An arginine stood near the start of a short helix in the target, just beyond a glycine-rich loop, with a long aliphatic stem and a positively charged tip. The protein was molybdenum cofactor guanylyltransferase from Betaproteobacteria, and its partner was an 82-residue minibinder of three helices.

Target sequence: MTEQVAVLLLAGGEGRRMGGQDKGLLPWCGQPLYRHVLARLAPQAGWLAISANRHLDDYAASGHAVFADEAAWQGMGPLAGVATLADKLPEGIDYVQLVPCDAPLLPADLVARQLAILQAERRADACCPYTINGPQPVCALLRRSALARLPDYLASGGRSLRGFLALLDCRIVNFDDTRAFSNLNDPQSLAQLGQ

Starting binder: QRSAEEELREFGELVRRAYAYLEELAARLAGEASEEEAEEALEEAVRFFRSQASSEEDAQEIENLVAGRFAFLMLEELRRRR

A model of the two together, with the target as the first chain:
Amino acid sequence: MTEQVAVLLLAGGEGRRMGGQDKGLLPWCGQPLYRHVLARLAPQAGWLAISANRHLDDYAASGHAVFADEAAWQGMGPLAGVATLADKLPEGIDYVQLVPCDAPLLPADLVARQLAILQAERRADACCPYTINGPQPVCALLRRSALARLPDYLASGGRSLRGFLALLDCRIVNFDDTRAFSNLNDPQSLAQLGQ
Amino acid sequence: QRSAEEELREFGELVRRAYAYLEELAARLAGEASEEEAEEALEEAVRFFRSQASSEEDAQEIENLVAGRFAFLMLEELRRRR
């Protein structure tokens, strides 16, 4: 268990869906999809929170803190949730692990492998998982101090996680299991991975 | 893996170059250029920096960053001149 790591589950980004469905609340294997992601990450973190802008009561039923975007950051994409969290992190948290709400099979060593890089490379601001399908920015691990750069990035019109990471000293870690990073976006994909 | 780190580093360098260019551009245009002239300058900057991206994904990201950064800088320059 990594007591100095907070997990932020990204459930409410505007870029996820404008069609009215909240992917984190889709049922999978007897529970909403986001619950599976939390269960996967809970052993890997000292604290968990959820960034969501809709269905707040549904996410709060998990018992974890739920944060809607603060007014200063509303409409600015998934990093708005990260910026909102920056001032709310408990004492003793030094790292923030981002995770999407629709990837229930994330590696059990996701945090450990990225944390090892940041602990070995004190100058690095972040670590990003990489698979054969490319970088996985929504699963990046950020040093807490790097969050101080978010306000200027967002004020300057930056929105994407990839763009933010590109401005940081960001290291990569390769994961061989590409399926672990699969986003479950439709019923067929959900049924296949549930097997 | 070296290729993946190199790609991220190269994109970060492109973004930093774009930001430096836009700072000079906004300083030159704010309070002096018409809205049409500023829009034309932005379109030229977008074309220039998009052309340097390694992929269409990065090209779209740099376009968004350039447009947002320019708008921010123009507003900041106008505030300083009041």

Every structure and outcome described here was computed, and none was measured. Each round made swaps in the template, meaning the best design so far.

## Round 1

E5Q, D58I and L65P together underperformed the starting design in silico. Neither sequence could be placed reliably on the target, so no contacts explained the difference. Proline lacks the amide hydrogen that a helix relies on, and may have disturbed binder helix 3.

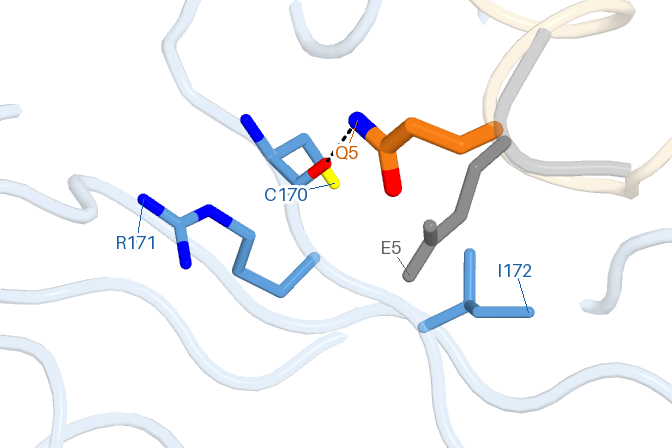
E5Q is shown by target Cys170, Arg171 and Ile172, with the old side chain gray, the new one orange and target residues blue. Here and below, any dashes link polar atoms that lie close in one sampled model; some don't hold up in repeat predictions, and the text doesn't count them.

## Round 2

The pair E57R and R69Y also underperformed. It reversed one charge on helix 3 and replaced another with an aromatic ring, but the binding mode remained unresolved.

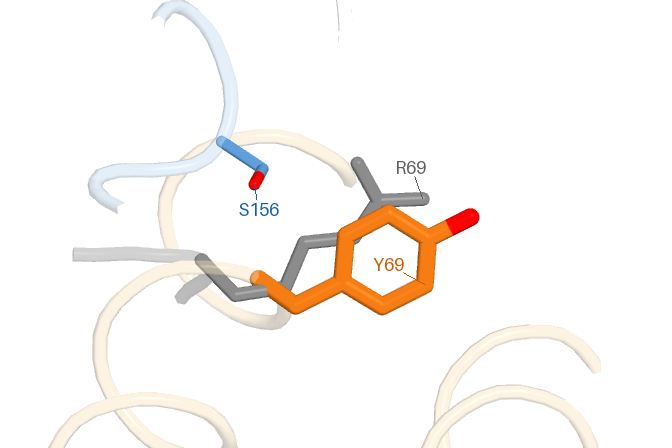
R69Y is shown with target Ser156.

## Round 3

With E7Q, F11S and R16K, the design underperformed the template. All three lay in helix 1, where serine replaced a large hydrophobic side chain. There was still no dependable interface to interpret.

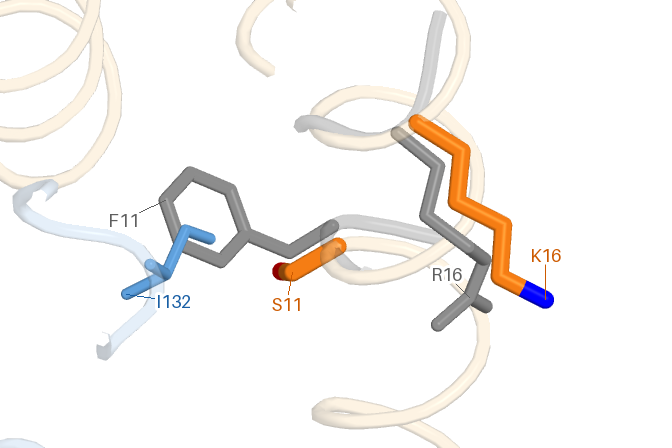
F11S and R16K appear with target Ile132, the old binder overlaid on the new pose.

## Round 4

Next came E7L and R16Y, which underperformed in silico. Trading charged residues for more hydrophobic ones on helix 1 did not settle the binder's position.

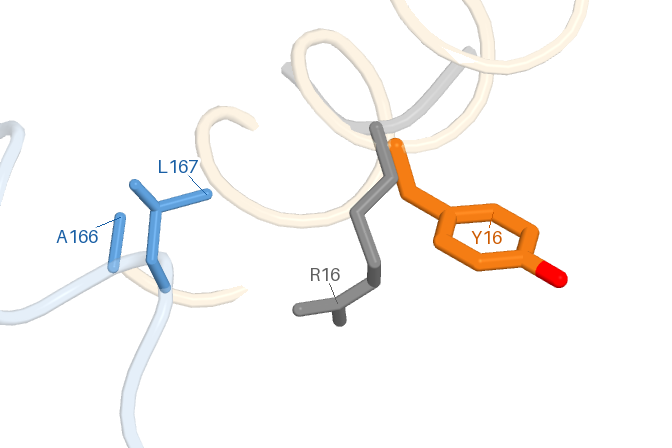
R16Y is drawn with target Ala166 and Leu167.

## Round 5

L8Q, F11K and R16T underperformed, leaving the starting design as the template. The swaps at 8 and 11 stripped hydrophobic surface from helix 1, though with placement still uncertain, the cause was unclear.

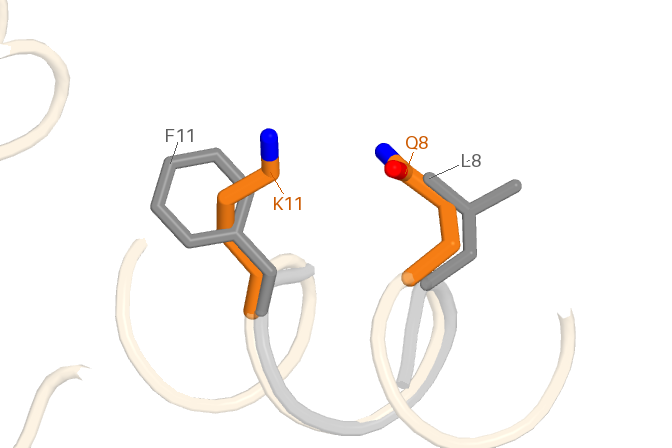
L8Q and F11K appear with the old binder overlaid on the new pose and no target residue near enough to draw.

## Round 6

F11L and E43Q outperformed the template in silico, and both were carried forward. A credible complex emerged, with binder Leu11 resting against target Ala166, while Gln43 on helix 2 made no lasting contact. Alanine lets a neighboring helix approach closely, and leucine may have fitted that space better than a rigid phenyl ring. The two swaps were never separated, however.

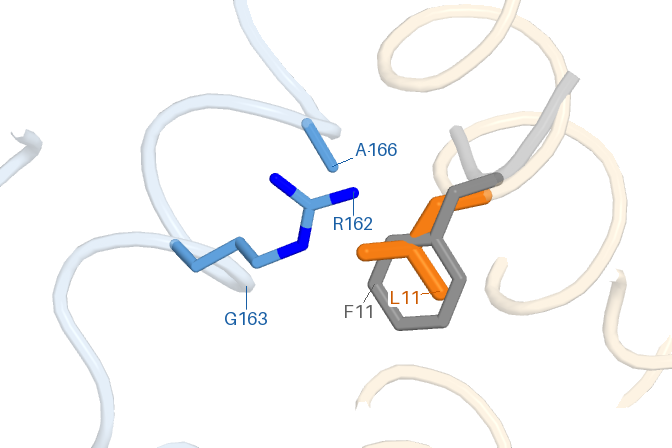
F11L is shown with target Arg162, Gly163 and Ala166.

## Round 7

L11I, E57Q and E61K underperformed the new template by a wide margin, and the defined pose disappeared. Binder Glu61 had hydrogen-bonded to target Ser160 and lain against Gly163, whereas binder Glu57 had only grazed target Arg162. Lysine at 61 may have brought unwelcome positive charge near that arginine, and β-branched isoleucine may have fitted poorly over target Ala166.

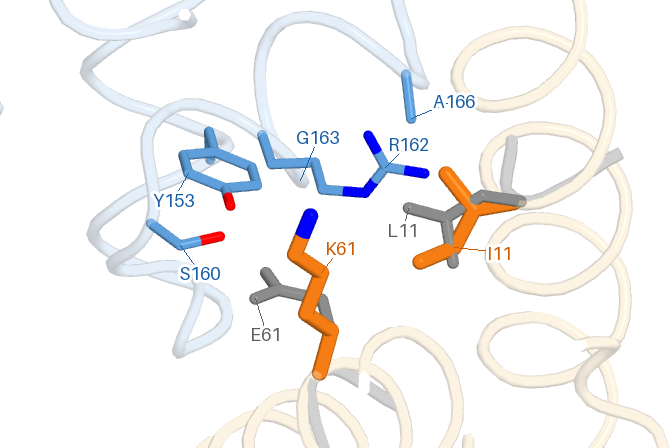
E61K and L11I are overlaid on the earlier pose, with target Tyr153, Ser160, Arg162 and Ala166.

## Round 8

The variant carrying A4S, L8V and R69Q underperformed heavily and could not be placed with confidence. In the template, Ala4 had met target Tyr130, and Leu8 had nestled among target Leu165, Ala166 and Cys170. Binder Arg69 had leaned on target Ser156, with a hydrogen bond between their backbones. A polar serine and a shorter valine plausibly weakened the hydrophobic packing, though the change at 69 could also have contributed.

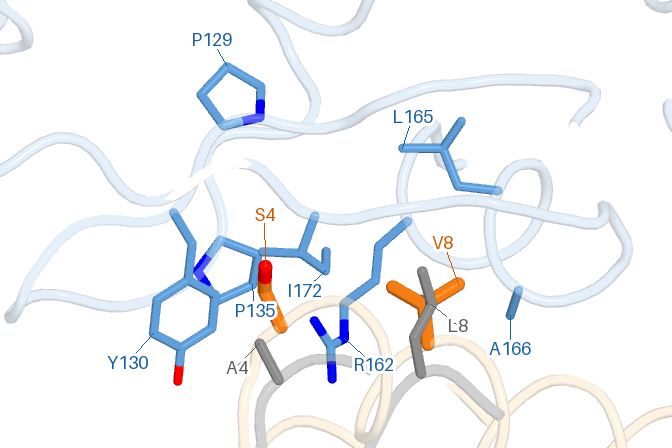
L8V and A4S are overlaid on the earlier pose, with target Tyr130, Leu165, Ala166 and Ile172.

## Round 9

Together, G12W, V15L, R16Y and L65Y greatly underperformed in silico. Binder Val15 had contacted target Leu167, and binder Leu65 had contacted target Tyr153. The binder's Gly12 and Arg16 had just brushed the target helix around Ala166. No reliable pose survived, perhaps because the added bulk, especially tryptophan in place of glycine, held the helices apart.

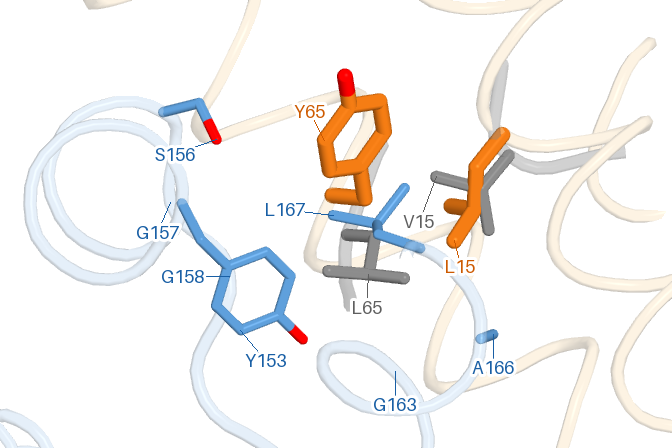
L65Y and V15L appear with target Tyr153, Ser156, Ala166 and Leu167.

## Round 10

E7K, Y19L, E57S and L65Q underperformed sharply, leaving the binding mode undefined. Binder Glu7 and Glu57 had been at the fringe of target Arg162, and binder Tyr19 at the fringe of target Ser156. Glutamine at 65 probably made a poorer partner than leucine for target Tyr153, and losing acidic groups near the arginine may have added to the cost.

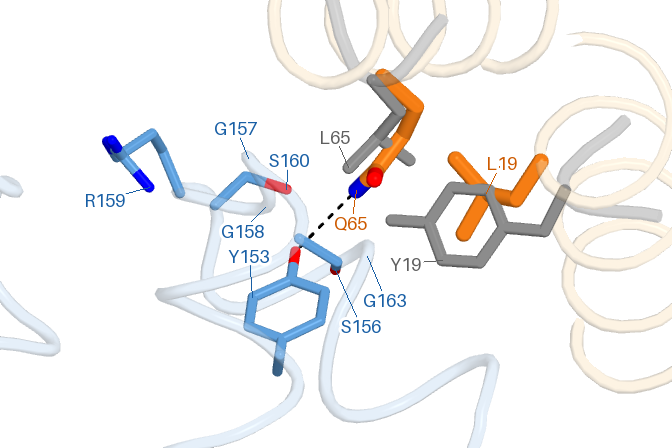
L65Q and Y19L are shown with target Tyr153, Ser156 and the Gly157 to Ser160 loop.

## Round 11

Introducing D58E, E61Y and L65H gave a design that underperformed severely and had no trustworthy placement. All three helix 3 positions had been engaged: Asp58 in a salt bridge with target Arg162, Glu61 with target Ser160, and Leu65 with target Tyr153. The charge at 58 was kept on a longer side chain, while the new rings at 61 and 65 may have suited the surface poorly. Their separate effects could not be resolved.

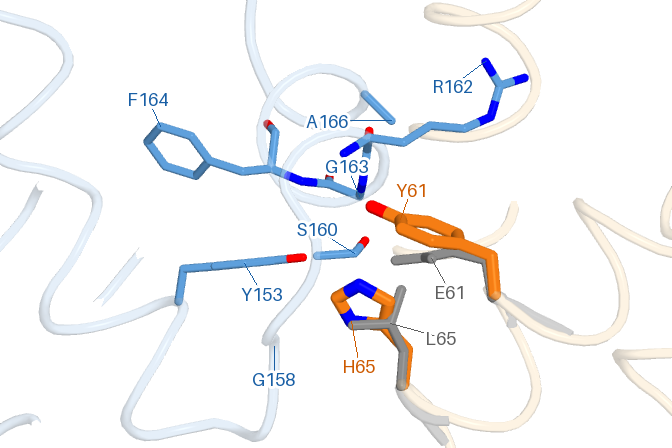
E61Y and L65H are overlaid on the earlier pose, with target Tyr153, Ser160, Arg162 and Gly163.

## Round 12

E5Q, L65V and F72L outperformed the template in silico by a large margin, and all three were kept. Binder Gln5 retained the glutamate's contact with target Ile172 and also reached Tyr130. Binder Val65 still met target Tyr153, and binder Leu72 still lay against target Ala155 and Ser156.

Elsewhere, binder Leu8 gained contact with target Arg162. Binder Glu61 left target Gly163 for the loop, touching Gly158 and hydrogen-bonding to the Arg159 backbone. Smaller hydrophobic residues may have let helix 3 settle more closely, and a neutral amide may have suited the target strands better, but no swap could take sole credit.

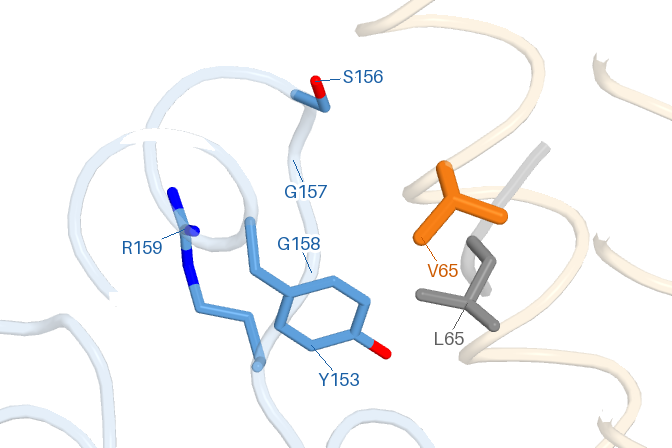
L65V is drawn with target Tyr153 and Ser156 to Arg159.

## Round 13

With E7Q, V15I, A38L and R79A, the design outperformed the template and replaced it. Binder Ile15 kept the contact with target Leu167 using a slightly larger hydrophobic group. Glu7 had by now formed a salt bridge with target Arg162 and touched Pro135, whereas Gln7 only skimmed the arginine, so that bridge appeared dispensable. Binder positions 38 and 79 had no persistent target contact before or after.

Binder Arg69 gained a salt bridge to target Asp152 and a hydrogen bond to Ser156. These gains may have outweighed other losses: binder Leu8 and Leu72 parted from target Arg162 and Ser156, respectively, and binder Glu61 gave up its hydrogen bond to the target Ser160 side chain.

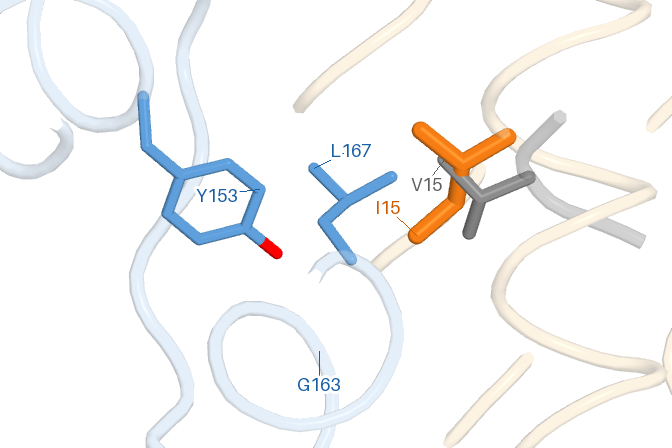
V15I is shown with target Tyr153, Gly163 and Leu167.

## Round 14

Q7I, R16P and N64M underperformed badly in silico, and the pose became uncertain. Binder Gln7 and Asn64 had made only glancing contacts, but Arg16 had lain against target Leu167 and hydrogen-bonded to its backbone. Proline could not donate that bond and probably distorted helix 1 as well.

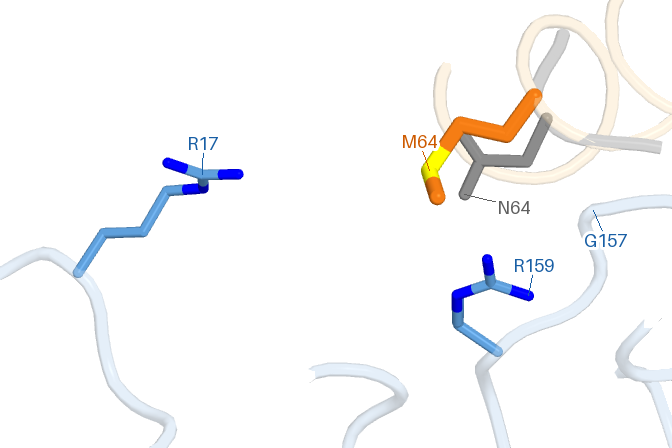
N64M appears with target Arg17, Gly157 and Arg159.

## Round 15

The combination of L11W and R69F greatly underperformed, yielding no convincing complex. Binder Leu11 had fitted against target Arg162 and Ala166, where tryptophan was probably too large, as the original phenylalanine may have been. At binder position 69, phenylalanine could supply neither the salt bridge to target Asp152 nor a side-chain hydrogen bond to Ser156.

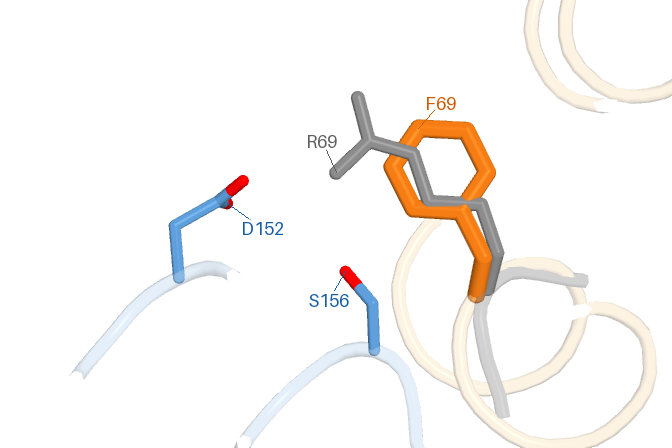
R69F is overlaid on the earlier pose, with target Asp152 and Ser156.

## Round 16

L42A and E61T performed about level with the template in silico and were not kept. Binder position 42 made no steady target contact in either form. Glu61 had hydrogen-bonded to target Tyr153 and the backbone of Arg159 and Ser160, while the shorter Thr61 bonded only to Ser160. Binder Arg16 lost target Leu167 and binder Val65 lost target Tyr153, although Leu8 regained target Arg162. The contacts did not explain why so much rearrangement made so little difference.

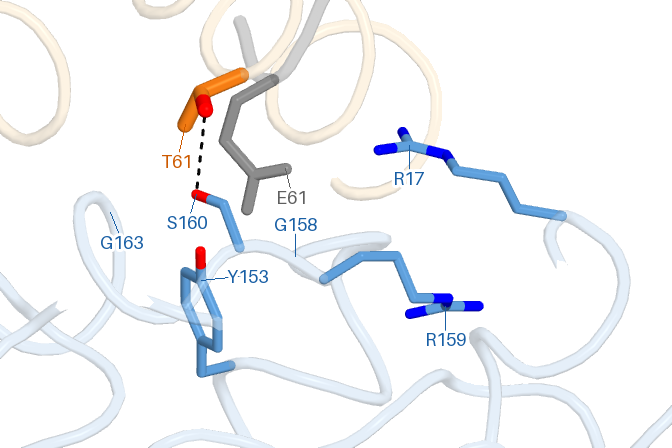
E61T is drawn with target Tyr153, Gly158, Arg159 and Ser160.

## Round 17

Q5S and L8Q underperformed by a wide margin, and the binder lost its defined placement. Its Gln5 had hydrogen-bonded to the target backbone at Cys170 and Ile172, a distance serine was probably too short to span. Glutamine at 8 put a polar amide where leucine had covered target Leu165, Ala166 and Cys170, likely a poor match for that nonpolar patch.

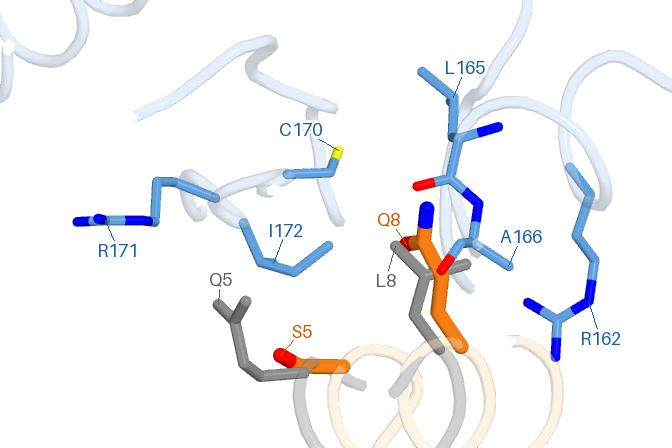
L8Q and Q5S are overlaid on the earlier pose, with target Leu165, Ala166, Cys170 and Ile172.

## The resulting design

The best design came from round 13 and far outperformed the start in silico, with a confidently predicted interface. It carried E5Q, E7Q, F11L, V15I, A38L, E43Q, L65V, F72L and R79A.

Final binder: QRSAQEQLRELGELIRRAYAYLEELAARLAGEASEEELEEALQEAVRFFRSQASSEEDAQEIENVVAGRFALLMLEELARRR

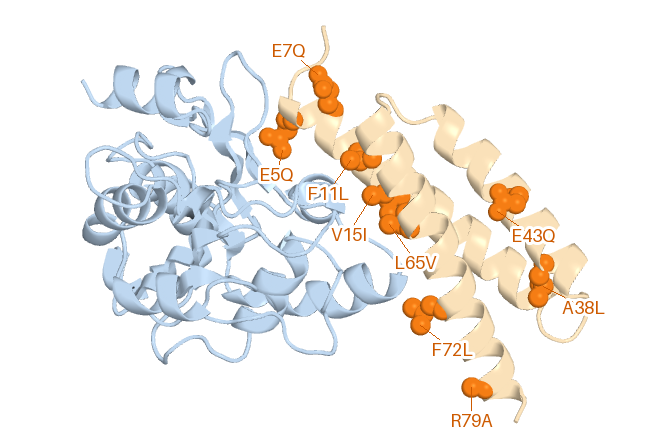
The final complex is shown with the target pale blue, the binder pale orange and side chains that differ from the start as orange spheres.

## What the predictions favored

Binder helices 1 and 3 carried the modelled interface, and because swaps always came in groups, the preferences at single positions remained inferences. On helix 1, the predictions favored an aliphatic stripe: Ala4 against target Tyr130 and Ile172, Leu8 and Leu11 around target Ala166, and Ile15 against target Leu167. Long polar side chains, Gln5 and Arg16, tied its ends to the target backbone.

On helix 3, they favored complementary charges, with Asp58 facing target Arg162 and Arg69 facing target Asp152, and a compact hydrophobic residue such as Val65 against target Tyr153. Position 61 suited a side chain that could hydrogen-bond to the target loop, either glutamate or, about equally in its one test, threonine.

The predictions disfavored designs with proline in these helices, aromatic bulk at 11 or 12, shorter or polar residues at 8, polar or aromatic residues at 65, lysine or tyrosine at 61, or an uncharged replacement for Arg69.